# Fitting a nanobody to a helical site on a DUF433 protein

The site on this DUF433 domain-containing protein from Thermoleophilia posed a problem of mixed chemistry. Its helices carried glutamates and arginines among aromatic and aliphatic side chains, so a binder had to cover nonpolar surface without leaving buried charges unpaired. All structures and binding outcomes here came from computational prediction, not measurement.

Target sequence: MGRASRTFSARFAGDVVERLEARTDNKSALAERYVDEGMRMDDHPGITFRDGPAGRRAALAVGPDVWEVVSVLKSGEDSGAAAITGTAEYLQLDASQVRAAVGYYAVFQDEIDNWISRNRQEAEAAEAAWRREQALLS

Starting nanobody: QVQLQESGGGLVQPGGSLRLSCAASGTTLRMSRLGWYRQAPGKERELVASIYLPYEKKYAESVEGRFTISRDNVKNTLYLQMNSLKPEDTAMYYCRDFQSGSWGQGTQVTVSS

Folding the sequences together gives this model.
């Protein structure tokens, strides 16, 4: 259960309002997203947000999604600096990019953990479905 | 569209080694569960090895200790290193991406004295 919404009022230049209205029928939702993501990007240099078939998610500005980076890091056997270096090597990233993803994760753990869990569950379900198909046809 | 292409099969003597490759196109495999399967004539296709992320690896009991699954994200390629090969390992070997359900065309491995 999230926090209750609160009213926030601001005046924008007319051309800004026109551009917002051209993008959406729900100005409040889109404005809130822009403000929230803008603040997150300010707080987490190197992080951006992208749309995709599974939904909108945090990503490295250059590189994979944050959940991908964190998933690899959590799956490894190393800790500390070695975990960062190993993750960077696996994903072909700089260590600073891995650290940016880790920094974002430290604040938004539930968001990222849900993405990781979804990917694992999808992979397991696909494997289980194939096994059931083979058992039926045998 | 995911396309998978196996290579590296061949004829080898018992005790020998082969390294199978599975090159992927149309997607990046780094976050997929991937597997190697094999099928001998008249038998069901069986899972030989699977990998999820860089470290979660599983093997069939019949190949444990002899085969090693791995991936190379730069080349977008899945590997199966097969050591101490036995005549029982003779089969068509297939790679699979579980996420998409895609299969490769297969590569033949024949182990004969």
């Amino acid at each position: 259960m999230g926090r209750a919404s609160r009213t926030f009022s601001a005046r924008f230049a007319g051309d800004v309002v026109e551009r917002l209205e051209a993008r959406t029928d729900n100005k409040s939702a889109l404005a809130e997203r822009y403000v929230d993501e803008g603040m997150r990007m300010d707080d987490h240099p190197g992080i951006t947000f992208r749309d995709g078939p599974a939904g909108r998610r945090a990503a490295l500005a250059v590189g994979p999604d944050v959940w991908e980076v964190v998933s690899v890091l959590k799956s490894g056997e190393d800790s500390g600096a070695a975990a960062i270096t190993g993750t960077a090597e696996y994903l072909q990233l700089d260590a600073s990019q891995v650290r940016a993803a880790v920094g974002y994760y430290a604040v938004f753990q539930d968001e990222i953990d849900n993405w990781i869990s979804r990917n694992r569950q999808e992979a397991e379900a696909a494997e289980a479905a194939w096994r059931r198909e083979q058992a039926l046809l045998s | 569209q995911v396309q998978l292409q196996e290579s590296g099969g061949g004829l080898v003597q018992p005790g020998g080694s082969l390294r199978l490759s599975c090159a992927a196109s149309g997607t990046t495999l780094r976050m997929s569960r991937l597997g190697w399967y094999r099928q001998a004539p008249g038998k069901e296709r069986e899972l030989v090895a699977s990998i999820y992320l860089p470290y979660e690896k599983k093997y069939a009991e019949s190949v444990e200790g002899r085969f090693t699954i791995s991936r190379d994200n730069v080349k977008n390629t899945l590997y199966l290193q097969m050591n101490s090969l036995k005549p029982e390992d003779t089969a068509m070997y297939y790679c699979r991406d579980f996420q998409s359900g895609s299969w490769g065309q297969g590569t033949q491995v024949t182990v004969s004295s």

Numbering ran sequentially along each chain, not by an antibody scheme. Each trial mutated the parent sequence, meaning the best design up to that point.

## Trial 1

R33G+Y52Q+Y55W ranked far lower than the starting design. In the parent sequence, Arg33 formed a salt bridge with target Glu127, Tyr52 hydrogen-bonded to target Asn119 and the Arg120 backbone, and Tyr55 lay against target Ser75 and Gly76. The variant could not be placed reliably, leaving the cause unresolved.

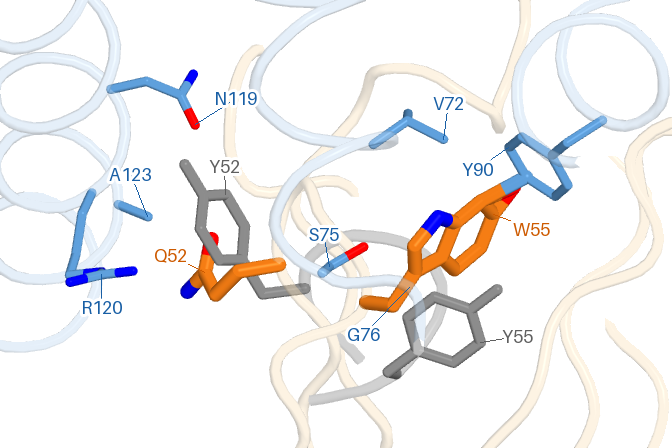
Y55W and Y52Q near target Ser75, Asn119 and Arg120, with old side chains gray, new ones orange and target residues blue. Dashes in these pictures mark polar contacts in a single prediction; the discussion ignores those that don't recur across predictions.

## Trial 2

R30K+Y52E+Y55H was predicted to diminish binding sharply. Binder Arg30 had paired with target Glu68 and hydrogen-bonded to the target's Tyr90 backbone. Lysine preserved that charge, so losing the two tyrosines may have mattered more, but no trustworthy complex emerged to show it.

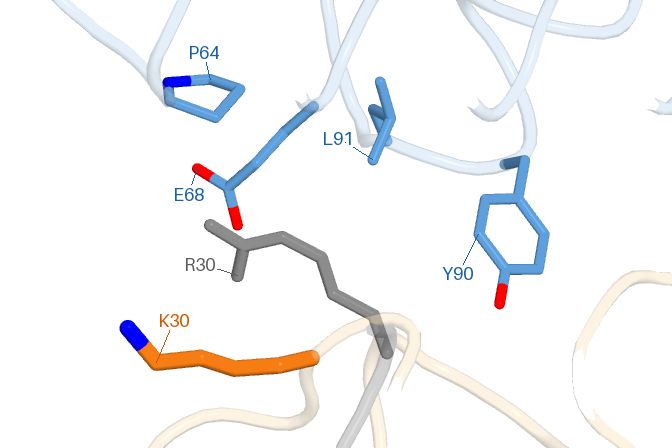
R30K, overlaid on the earlier pose, near target Glu68 and Tyr90.

## Trial 3

With M31Y+R33L, predicted affinity fell steeply. Binder Met31 had rested against target Trp67 and Glu68, where a rigid ring might fit less easily than a flexible chain. Leucine also gave up the salt bridge to target Glu127. The variant's own contacts were uncertain.

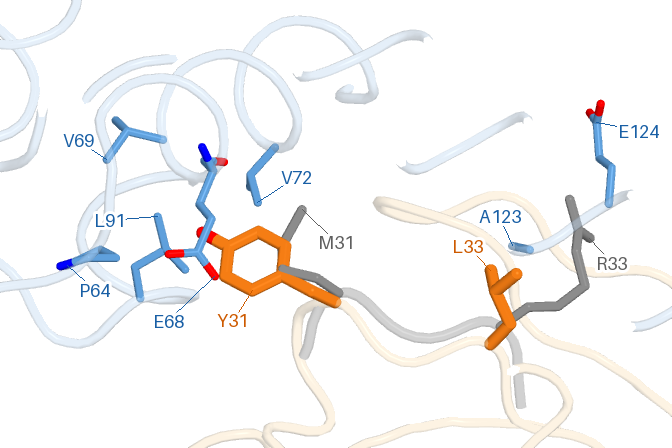
M31Y and R33L, overlaid on the earlier pose, near target Glu68 and Ala123.

## Trial 4

Y52L+Y55P ranked far lower, with no dependable binding geometry. Leucine lacked the hydroxyl of binder Tyr52, and proline may have distorted CDR2 beside target Ser75. The starting design remained the parent sequence.

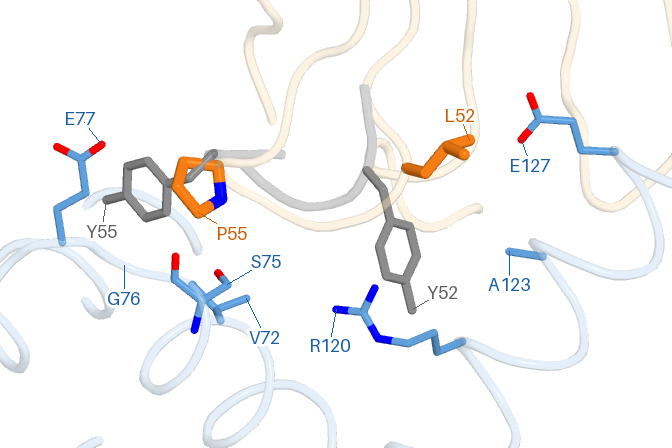
Y55P and Y52L, overlaid on the earlier pose, near target Ser75 and Arg120.

## Trial 5

R30I+Y55N+F98M was predicted to boost binding. Binder Ile30 exchanged arginine's polar contacts for packing against target Leu91, while Asn55 replaced tyrosine's packing with a hydrogen bond to the target's Ser75 backbone. Binder Met98 only grazed target Ala126 and Glu127. The first two mutations offered likelier explanations, though neither was isolated. All three were carried forward.

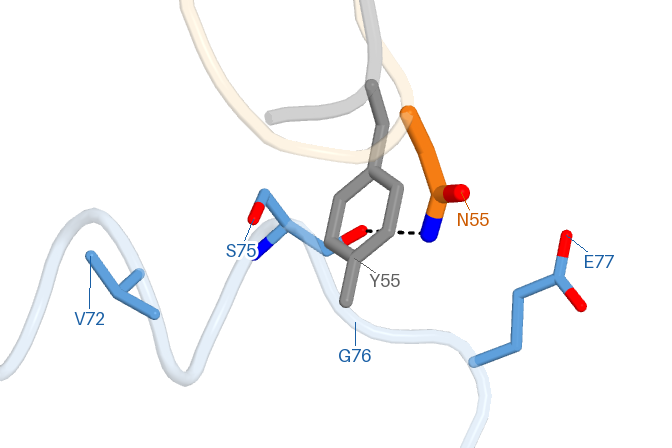
Y55N beside target Ser75, Gly76 and Glu77.

## Trial 6

P54I+E56D+R96K left predicted affinity essentially unchanged. Binder Ile54 touched target Tyr90 as proline had. Binder Asp56 lost the salt bridge to target Arg120 and approached the like-charged Glu124, while Lys96 scarcely reached target Trp130. New hydrogen bonds elsewhere, to target Asn119 and Glu127, may have compensated. The mutations were not kept.

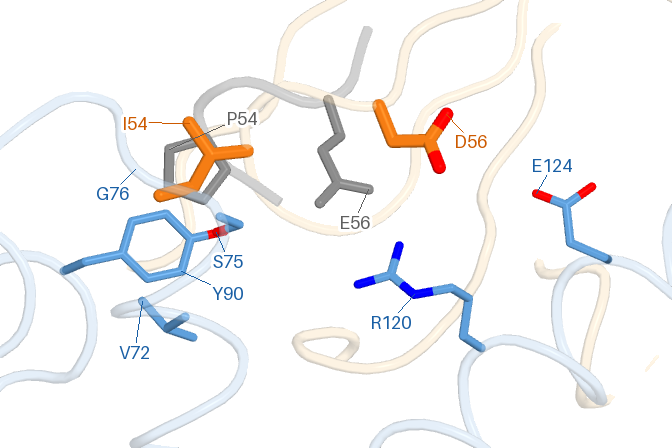
P54I and E56D near target Tyr90, Arg120 and Glu124.

## Trial 7

R33K+Y52A+R96W ranked far below the parent sequence and gave no credible complex. Alanine removed the binder side chain that had hydrogen-bonded to target Asn119 and leaned on Arg120. That was a plausible cause, although the bulky new Trp96 might also have crowded target Trp130.

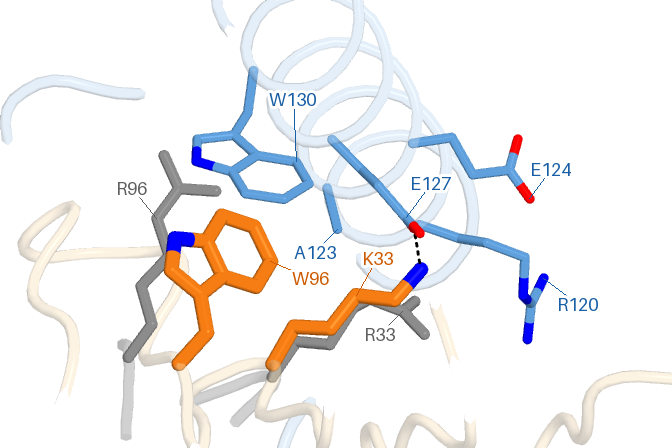
R33K and R96W near target Arg120, Glu127 and Trp130.

## Trial 8

Predicted affinity fell with R33E+Y52W+N55R. Binder Trp52 still covered target Arg120 but lost the hydrogen bond to Asn119, and Glu33 hardly met target Ala123. Binder Arg55 hydrogen-bonded to the backbone of target Lys74, Ser75 and Gly76, yet these additions apparently did not offset the losses.

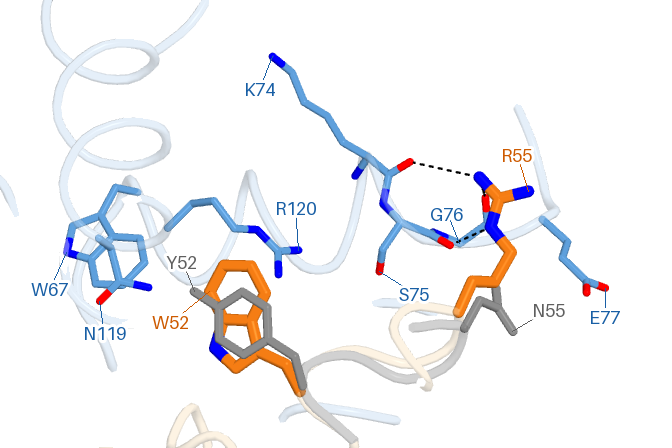
N55R and Y52W near target Lys74, Ser75, Asn119 and Arg120.

## Trial 9

R33L+Y52W ranked lower. Binder Leu33 kept the contact with target Ala123 and removed a positive charge near Arg120, which seemed chemically favorable. Binder Trp52 again packed without bonding to target Asn119, suggesting that aromatic bulk alone could not replace tyrosine.

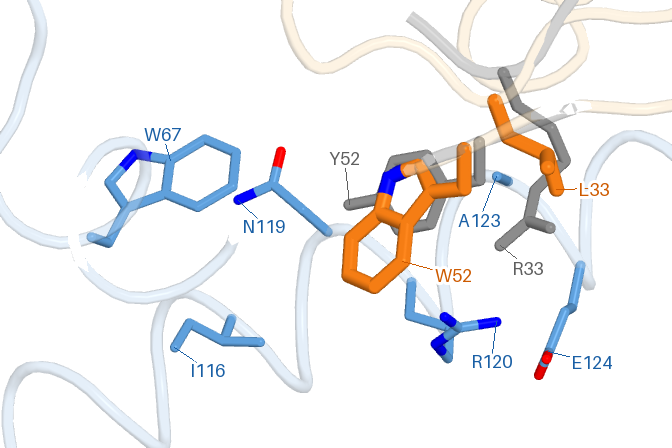
Y52W and R33L near target Asn119, Arg120 and Ala123.

## Trial 10

Y52D+L53H+Q99H was predicted to diminish binding greatly. Besides removing the binder's Tyr52 ring, it put polar histidines where Leu53 had met target Ser71 and Ser75 and where Gln99 had met target Ala123. The modelled placement was too uncertain to separate these effects.

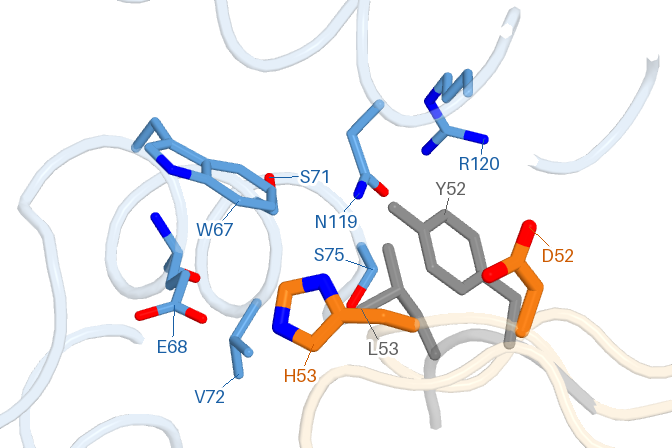
L53H and Y52D, overlaid on the earlier pose, near target Ser71, Ser75 and Asn119.

## Trial 11

With R33L+Q99L, predicted affinity rose. Binder Leu33 lay against target Ala123 and Glu127, and Leu99 against target Glu122 and Ala123. Binder Met31 also gained a backbone hydrogen bond to target Asn119. Surrounding the alanine with nonpolar groups while relieving repulsion near target Arg120 probably helped. Since Trial 9 shared R33L, its decline pointed toward Y52W. Both leucines entered the parent sequence.

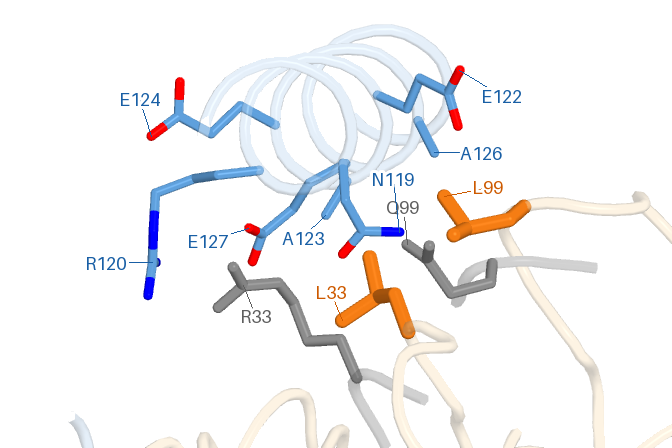
R33L and Q99L near target Glu122, Ala123 and Glu127.

## Trial 12

I30L+L33V ranked far lower. Binder Leu30 touched target Glu68 and Leu91 but no longer Pro64, and the shorter Val33 reached target Ala123 but not Glu127. Packing elsewhere against target Ser71 and Trp130 was also lost. Side-chain shape thus appeared to matter even with hydrophobicity conserved.

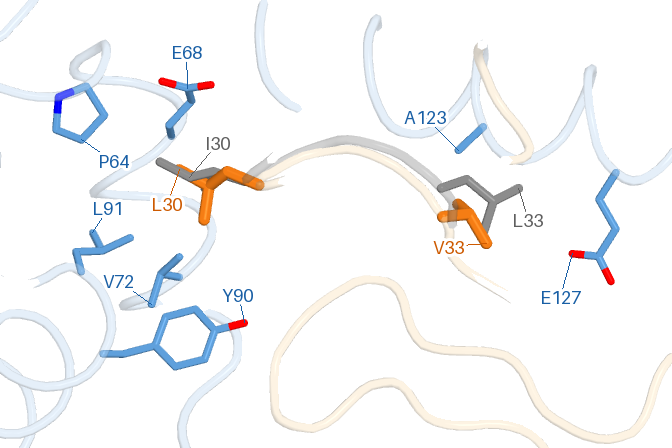
I30L and L33V near target Pro64, Leu91 and Ala123.

## Trial 13

Predicted affinity fell sharply with M31R+L53H+L99H. Binder Arg31 gained salt bridges to target Asp65 and Glu68 but sat near the target's positive Arg57. Binder His53 lost most of leucine's packing, while His99 hydrogen-bonded to target Asn119. The new polar contacts may not have repaid the repulsion, lost packing and cost of shedding water.

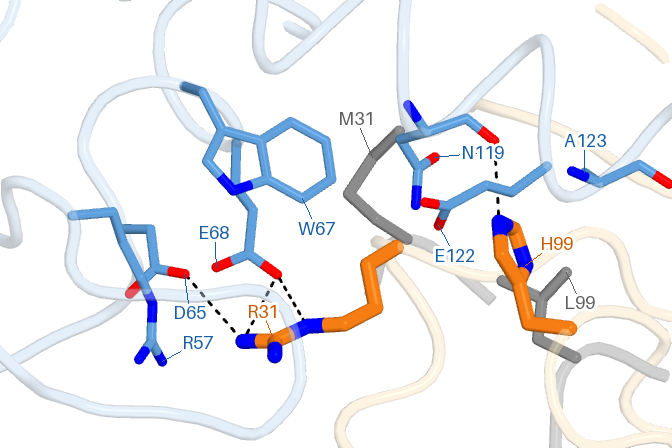
M31R and L99H near target Arg57, Asp65, Glu68 and Asn119.

## Trial 14

P54R+L99F ranked far lower and yielded no reliable arrangement. Binder Pro54 had rested on target Tyr90 and may have stiffened CDR2, which flexible arginine would not. Phenylalanine might also have been too large beside target Glu122 and Ala123.

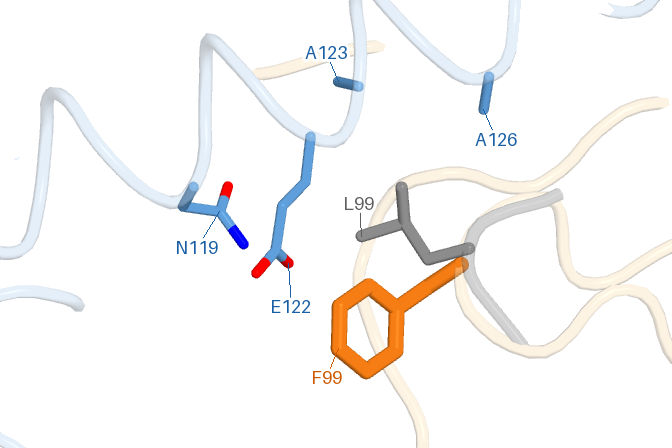
L99F, overlaid on the earlier pose, near target Glu122 and Ala123.

## Trial 15

L53G+E56D+L99N ranked higher. Binder Asn99 traded packing for a hydrogen bond to target Asn119, and Asp56 kept the salt bridge to target Arg120, unlike in Trial 6. Binder Gly53 made no lasting contact but may have let the interface settle, since Pro54 now reached target Ser75 and Tyr37 hydrogen-bonded to target Glu127. No mutation could be credited alone, and the variant became the parent sequence.

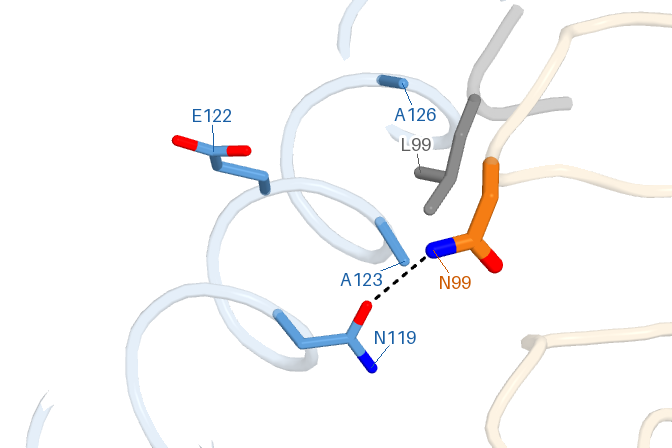
L99N near target Asn119, Glu122 and Ala123.

## Trial 16

Y52R+P54Q+R96L was predicted to diminish binding severely. Leucine could not reproduce the salt bridge from binder Arg96 to target Glu127, Arg52 risked repelling target Arg120, and glutamine replaced the proline lying on target Ser75 and Tyr90. Without a well-defined complex, these explanations remained tentative.

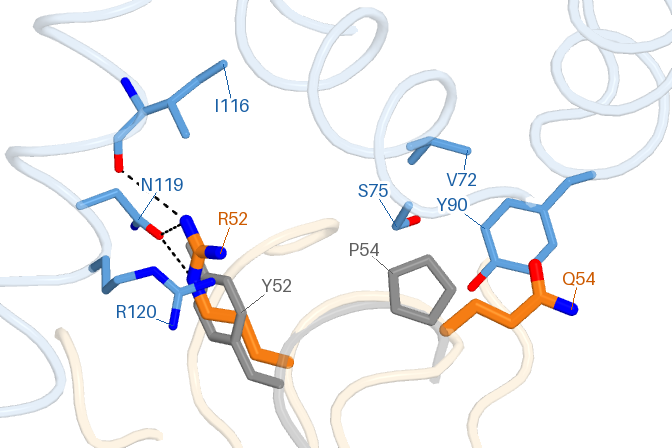
Y52R and P54Q near target Ser75, Tyr90 and Arg120.

## Trial 17

With Y52W+P54D+N55T, predicted affinity fell steeply. Binder Trp52 lost the hydrogen bond to target Asn119, Thr55 lost that to target Ser75, and Asp54 brought negative charge near target Glu77. Binder Ile30 moved from target Pro64, Glu68 and Leu91 to Val72 and Ser75, suggesting a shifted pose.

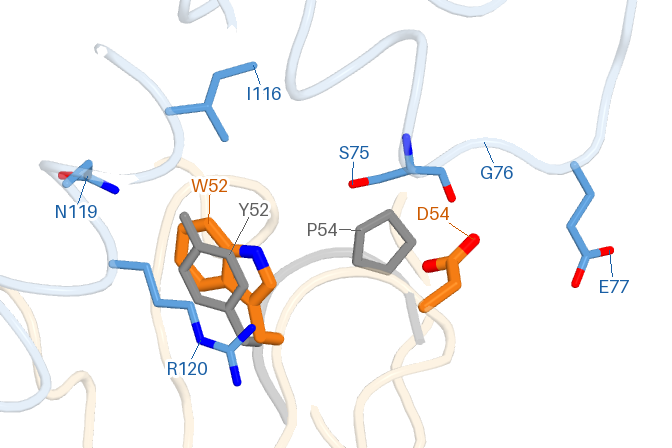
Y52W and P54D near target Glu77, Asn119 and Arg120, with the old binder overlaid on the new pose.

## The resulting design and what the predictions favored

The best design came from Trial 15. Carrying R30I+R33L+L53G+Y55N+E56D+F98M+Q99N, it ranked far higher than the start, and its interface was predicted with confidence.

Final nanobody: QVQLQESGGGLVQPGGSLRLSCAASGTTLIMSLLGWYRQAPGKERELVASIYGPNDKKYAESVEGRFTISRDNVKNTLYLQMNSLKPEDTAMYYCRDMNSGSWGQGTQVTVSS

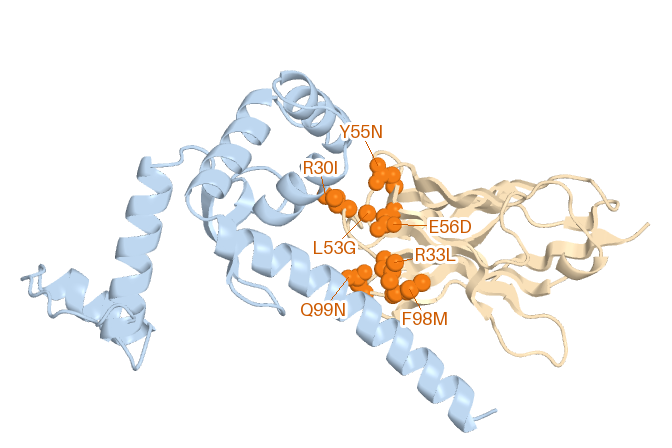
The final complex, with the target pale blue, the binder pale orange and side chains differing from the start as orange spheres.

Because mutations always came in groups, individual preferences were inferences. The most consistent was for binder Tyr52, which combined packing on target Arg120 with a hydrogen bond to Asn119. Every variant replacing it ranked lower.

In CDR1, the predictions favored well-fitted nonpolar side chains: Ile30 against target Pro64 and Leu91, Met31 against target Trp67, and Leu33 against target Ala123. Elsewhere they favored short polar ones, with Asn55 bonding to the target's Ser75 backbone, Asn99 to target Asn119, and an acid at position 56 pairing with target Arg120. Binder Pro54 covered target Tyr90, though isoleucine seemed tolerated. Binder Arg96 paired with target Glu127 and joined framework Tyr37, Arg45 and Trp103 around target Trp130.

The predictions disfavored combinations that put tyrosine or arginine at binder position 31, histidine at 53 or a charge at 54, or that reshaped the branched side chains at 30 and 33. Extra polar contacts did not rescue designs that gave up the Tyr52 hydrogen bond or placed like charges together.